Q: This site on a cyclase from Trebouxiophyceae presents an exposed strand edge, with backbone groups needing hydrogen bonds, beside a mix of nonpolar and charged side chains. How can a 94-residue minibinder satisfy both?

The target sequence: MAVSIVDLNDRPGPRSALIALKLPEILVQGIIDISIGLGPQTVLMDSQDGMGDFRYLRNSIDDGDFFNGSELKEFTAHAGTHVDAPGHFVNEAYHANKGIHQLNLNVLNGAVLIIEVPDETNITAAALEALHIPQGTIRVIFKTLNTKKKLMTQTAFEPGYTAVTKDGAEWIVKRGDIRLVGLDYMSIAIYDDLTGPHVALLTDEIIPLEGLVLEDVEPGLYELQCLPMKLVNSDGAPTRCILR

The starting binder: MKREGSVLIEVYDEDTGEQILYIIFHVDEDEDLDEALRMVLEGIKEYAKEEGLDLILRIIIWNPDFRPEDIEKIDLGDDFEVEIDENGNIIVRV

The two are predicted to dock like this:
């Protein structure tokens, strides 16, 4: 039995007080990296050729410099595994300067439910109802047919991916407890309606976590840790996400 | 009673209402979820005694086959008074 214990209040009590709970051998869960590597071949929305080159060696030891130093040039804030800020689809939020750098990190870090969606459906209100997501679930990540098809590791963008429909997003909003929704492809929203789901979620400040790699993840409860790049006033940012 | 599952226990200070910590654990299909949960609850009870705290525990159980009515089938024994809140979550006070 693997047990994770998270102290939320930095209490000056010894962490060993919970270790002294006489639990059977506590296994420190290894880190599961659920992020895609960012490289020239990484999938990009509406592209058959991936992200292309964006990292350029400015200084090279091979050329006589004393260090290797690269520049990053011209890639989207919504690259690979990334987080959307409300300004991505809600223009009032964009102009309010409430960018990715101001997101509440407690939304992005904490207990998460990884739940599998049946292969033959998008994430509709009916599909969500049938999943029996426990009340009080703050963070949900959907593992879908996208993972079985390995879509995140294919360079060419697949518009037929599984994602949330407008009525599914409205269901999540009505639920009232969910503050983060994650998906194993480049958009939380189905390709035929990118606007409906994004606007519904982001208007209620429910944060999309997109581009997750879940091949090595069994459904269940985990500790999620996601820390997006602190890009000032950006509508999103790449993030390194892990489960424990 | 062998049942696999994921369990989240949210731990609150009853006096302040603040969440102090949470505990996540997994039980494999050849393990006993009820026994594992009872062992963790005994540990929390001992922690509460040592710290002089009154705690409220909200317990969420999940696996792919778990349904809301299956909460009634969880056996925590006689040592814990169990409530089910209006949302169907297990509540234990220690």

A: It starts by pairing its second strand with the target's N-terminal strand and laying side chains on the neighboring surface. The structures and outcomes here are all computed predictions, not experimental measurements. Each variant is compared with the parent, the best design so far.

Q: Binder I24, on that second strand, pairs with the backbone of target S4 and rests against A111, L221, Y222 and E223. What does I24Y do?

A: It ranks far worse, and the binder can no longer be placed reliably. The larger ring may not fit among this parent's side chains.

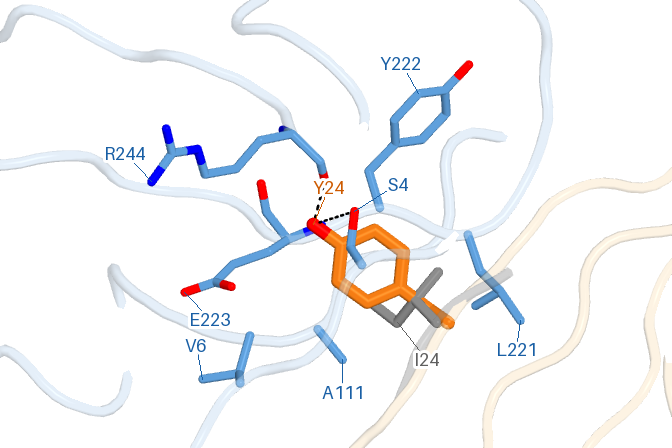
I24Y, with the old side chain gray, the new one orange and target residues blue, including S4, A111, Y222 and E223. The close-ups each come from a single predicted structure, whose polar contacts are dashed; the text goes by what most predictions agree on, which may be fewer bonds.

Q: What if I24Y comes with L21V, at a position on the same strand that only grazes target V6, D7 and L8?

A: This too ranks far lower, with no dependable bound structure. Shortening binder L21 does not make up for the tyrosine, so the starting design remains the parent.

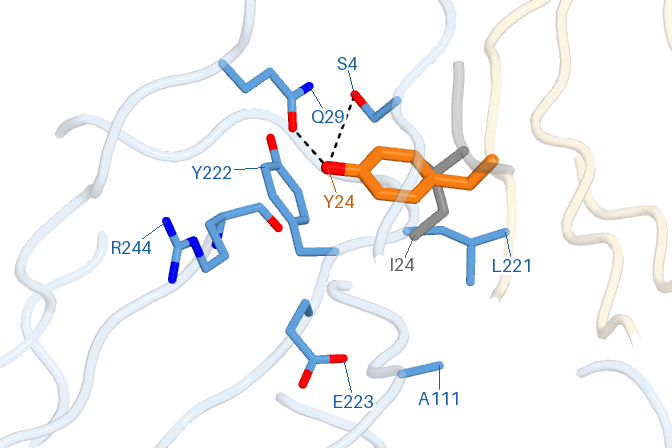
I24Y in the double variant, near target S4, A111, L221, Y222 and E223.

Q: Binder loop residue E18 just brushes target N9. How does E18D fare?

A: The ranking is about the same. Aspartate makes no lasting contact, and binder Q19 loses its backbone hydrogen bond to target N9, which suggests that bond contributes little. The mutation is not kept.

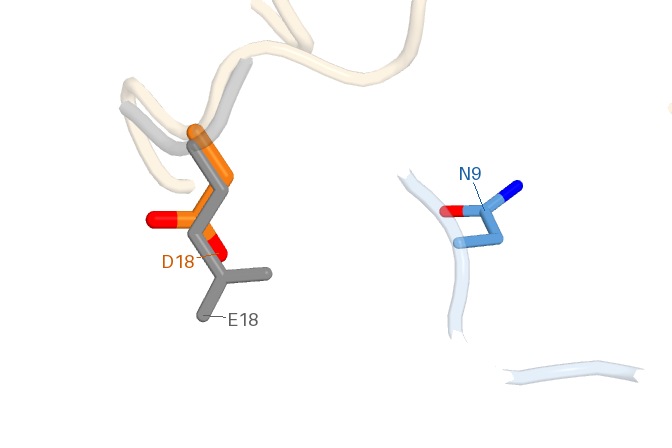
E18D beside target N9.

Q: Binder W62, on the third strand, covers target L113, I115, P134, P219 and G220, while binder loop residue R67 touches target H132. What about W62Y with R67D?

A: The pair ranks about level with the parent and is set aside. Tyrosine covers much the same patch, trading target P134 for L221, while aspartate loses touch with H132. Either aromatic ring seems to suit this nonpolar surface.

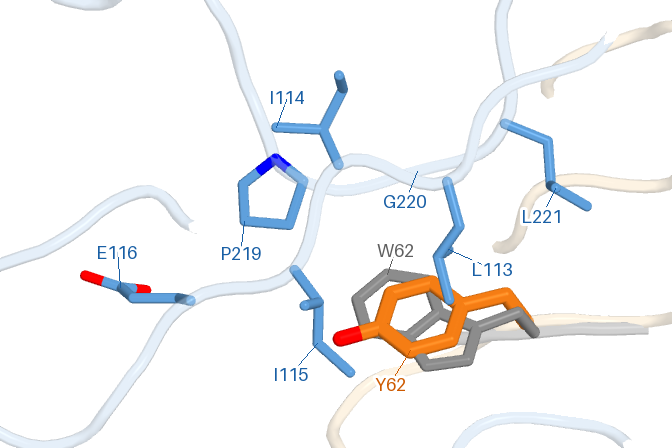
W62Y with target L113, I115, P219, G220 and L221.

Q: On the first strand, binder L8 leans on target A111. What follows from L8W?

A: It ranks far below the parent and has no trustworthy placement. An indole is probably too bulky for the space leucine occupies.

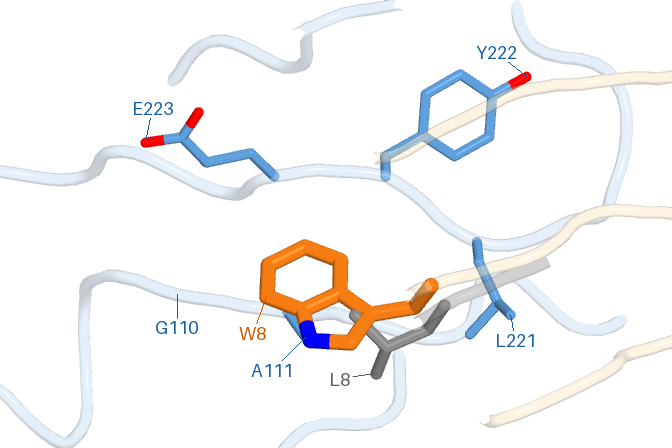
L8W near target G110, A111, L221 and E223.

Q: Binder E31, in a loop, skims target M1, and Y47, on the binder's first helix, touches target L18. How do E31I and Y47E do together?

A: The ranking hardly moves, and the parent stays. Isoleucine settles against target M1, and glutamate against target L18 and L21. Binder L53 gains target R15 while binder E46 loses its packing on target K22, so gains and losses may cancel.

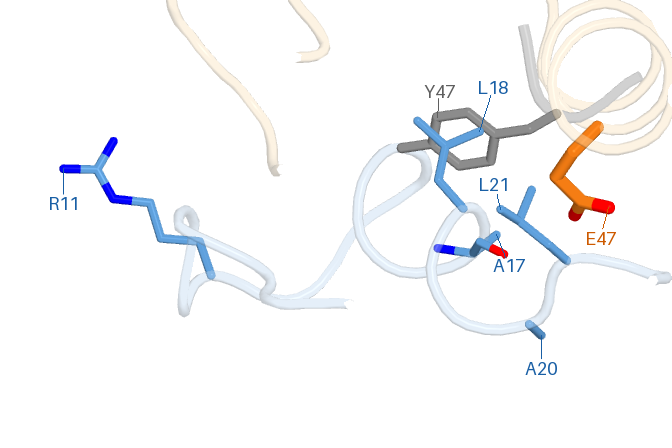
Y47E with target R11, L18 and L21.

Q: Binder Y22 sits in the pairing strand, bonded to the backbone of target V6, with its ring against V6, L8, G110 and A111. What does Y22K do?

A: It ranks better and becomes the parent. Lysine keeps the backbone bond and the contact with target L8, and adds a salt bridge to target E223. Pairing opposite charges plausibly helps, though neighbors shift too: binder L8 and I60 gain target L221, while binder I24 loses both L221 and A111.

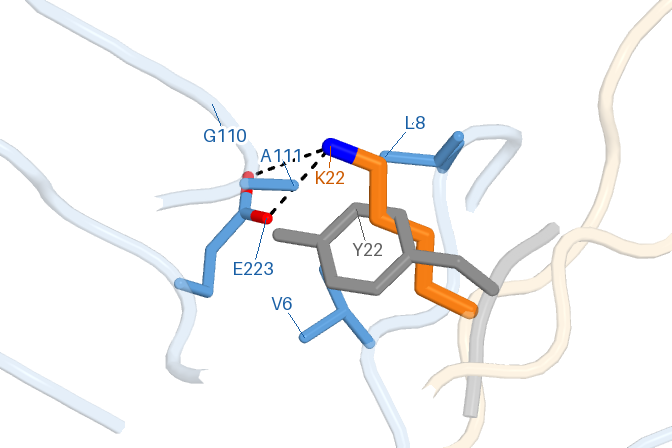
Y22K with target V6, L8, G110, A111 and E223.

Q: Binder V7 and V27, on the first and second strands, lightly touch target L221 and M1 respectively. What about V7H with V27L?

A: That variant ranks far worse, with no reliable complex. Replacing two strand-favoring valines may disturb the binder's own sheet, but neither mutation can be singled out.

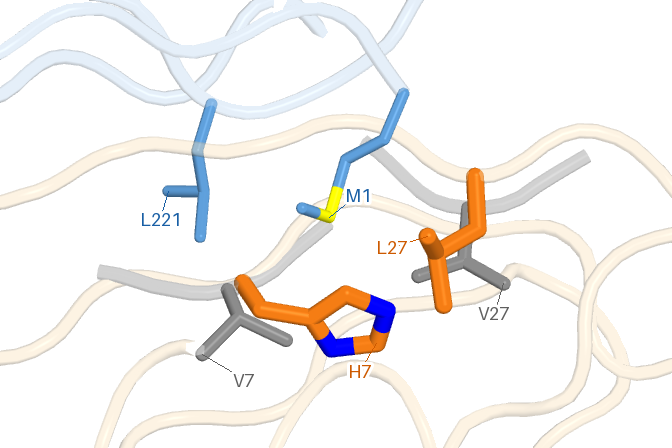
V27L and V7H with target M1 and L221.

Q: Binder L21 now rests on target D7, while E50 in the binder's helix has no regular target contact. How do L21A and E50H fare?

A: They rank lower. Alanine only grazes target V6, D7, L8 and P14, histidine finds no steady partner, and binder K22 slips off target L8. Thinner packing along the paired strands is a possible cause.

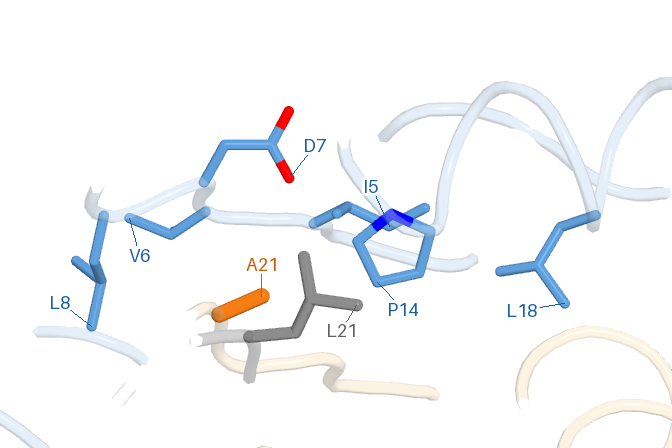
L21A near target V6, D7, L8 and P14.

Q: Just before that strand, binder Q19 touches target L8 and makes a backbone hydrogen bond to N9. And Q19F?

A: It ranks worse. Phenylalanine keeps both interactions, but binder I20 loses its backbone pairing with target L8, and binder E18 its hydrogen bond to target N9. Accommodating the ring may loosen this end of the strand.

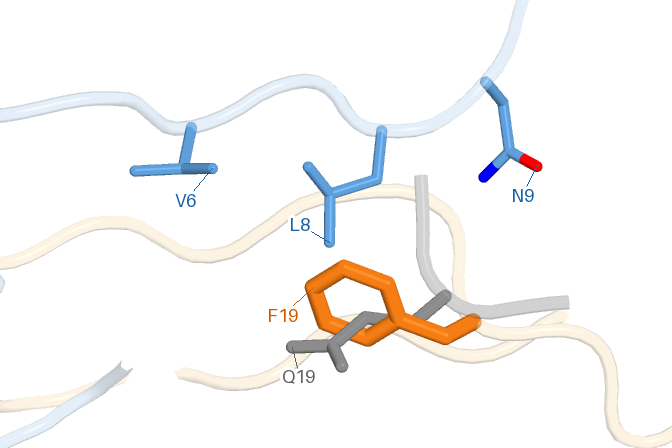
Q19F with target V6, L8 and N9.

Q: Binder loop residue N87 lies against target Q135. What does N87K give?

A: A lower ranking. Lysine makes only glancing contact with target Q135 and G136 and forms no salt bridge, so it may give up a snug fit for an unpaired charge.

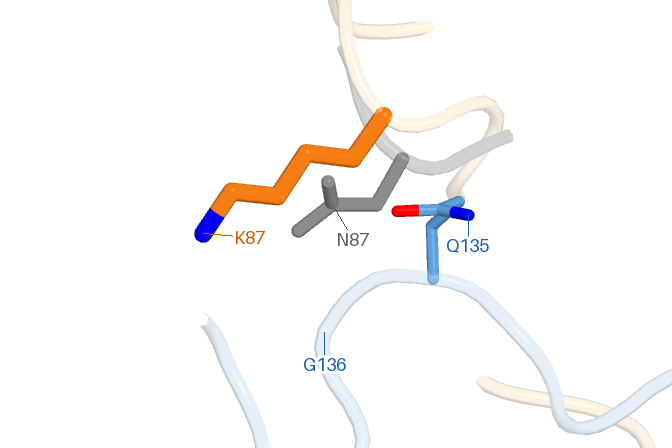
N87K beside target Q135 and G136.

Q: Binder I20 pairs with the backbone of target L8 and touches N9, and in this parent binder E31 rests on target M1. What about I20V with E31Q?

A: Together they rank worse. Valine keeps its contacts and adds a backbone bond to target N9, while glutamine scarcely reaches M1 and binder K22 loses target L8. These mixed changes do not clearly explain the result.

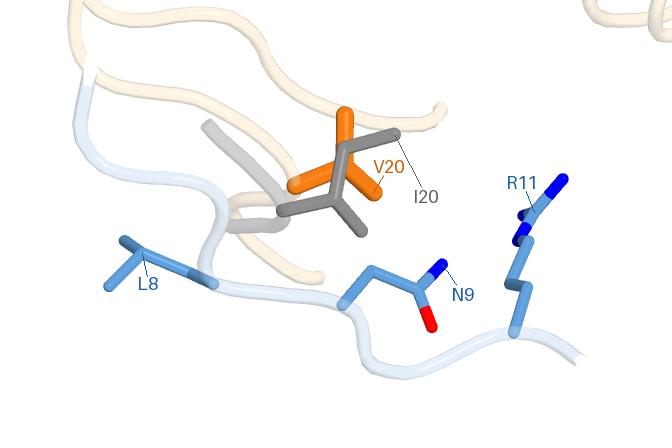
I20V with target L8, N9 and R11.

Q: L21N replaces the binder leucine lying on target D7, and F66L alters a binder loop residue with no consistent target contact. How does that pair do?

A: It ranks below the parent, which still carries only Y22K. Asparagine touches target I19 instead, and binder I20 loses its backbone pairing with target L8. Asparagine's weak preference for strands could be responsible, although F66L may also affect the fold.

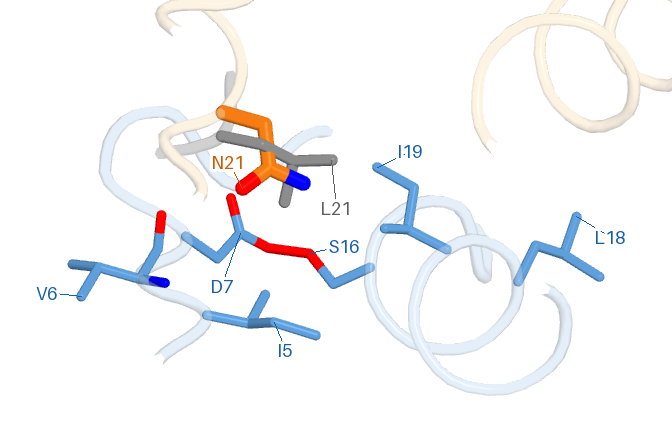
L21N near target V6, D7, L18 and I19.

Q: What about Q19G with I24Y? Binder Q19 contacts target L8 and N9, while binder I24 pairs with target S4 and now touches Y222 and E223.

A: This variant ranks far higher, and both mutations are carried forward. Glycine only brushes target L8 and N9. Tyrosine keeps the S4 pairing, packs against target V6, L221, Y222 and E223, and hydrogen bonds to E223 and the Y222 backbone. Its ring and hydroxyl appear well matched to this mixed surface.

Yet I24Y ranks far worse in both variants that retain binder Y22. Positions 22 and 24 lie on the same face of the strand, so Y22K may make room for the new ring. Glycine's flexibility may also let the strand settle, and no variant separates these effects.

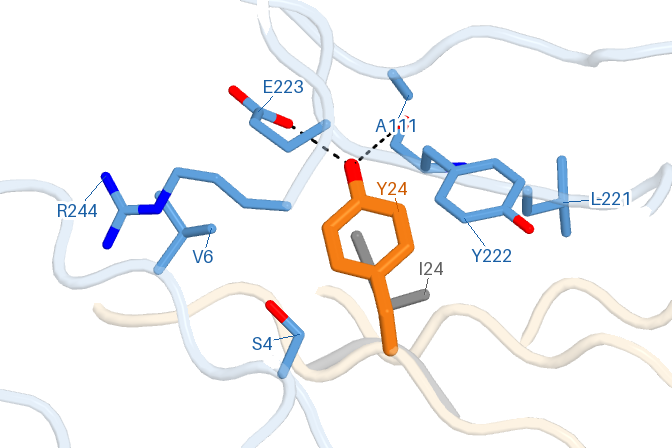
I24Y, made together with Q19G, near target S4, V6, L221, Y222 and E223.

Q: With binder Y24 making those contacts and binder N87 still against target Q135, what do Y24T and N87Y do?

A: They rank far lower. Threonine keeps the S4 pairing but packs only against target Y222 and loses the hydrogen bonds to Y222 and E223. Binder Y87 lies on target Q135 and G136. Losing the ring at 24 is the likelier cause, though the two mutations are not separated.

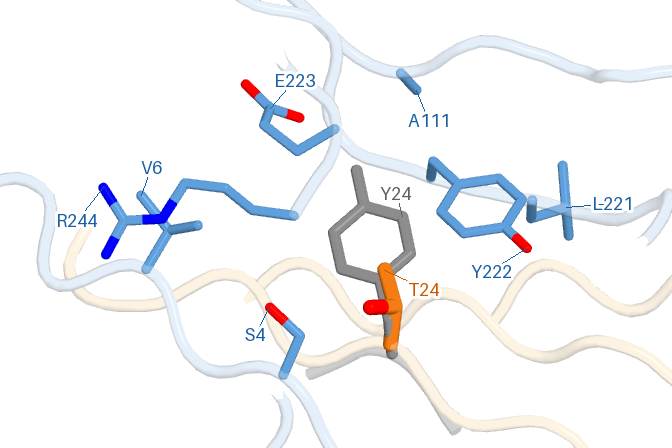
Y24T with target S4, V6, L221, Y222 and E223.

Q: Which design ranks best overall?

A: The one carrying Q19G, Y22K and I24Y. It ranks far better than the start, and its interface is predicted with confidence.

Its sequence: MKREGSVLIEVYDEDTGEGILKIYFHVDEDEDLDEALRMVLEGIKEYAKEEGLDLILRIIIWNPDFRPEDIEKIDLGDDFEVEIDENGNIIVRV

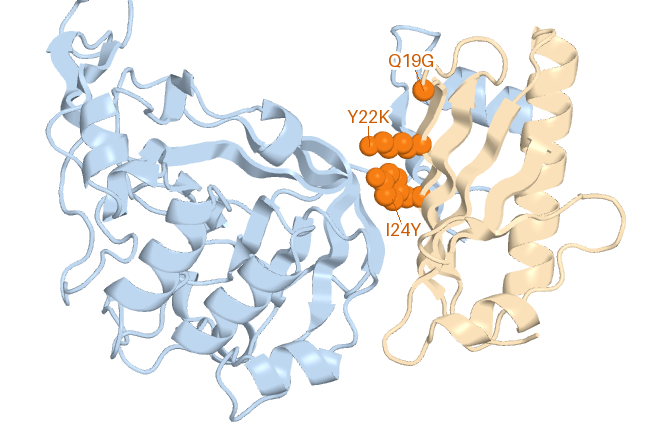
The whole final complex, with the target pale blue, the binder pale orange and the side chains that differ from the start as orange spheres.

Q: So what does this target want from a binder?

A: The predictions favor a strand whose positions 20, 22 and 24 pair with the backbone of target L8, V6 and S4. On it they favor lysine at 22 and tyrosine at 24, both engaging target E223, with the tyrosine favored only in the company of binder K22 and G19. An aromatic ring at binder 62, tryptophan or tyrosine, covers the nonpolar patch around target L113 and I115. Binder I20, L21 and N87 look best left alone, since every variant changing them ranks lower, though often alongside a second mutation.

The predictions disfavor bulky rings at binder 8 and 19, tyrosines at both 22 and 24, and replacing binder V7 and V27 together. They also suggest that a mutation should be judged with its neighbors, because one that ranks poorly in one parent can belong in the best design.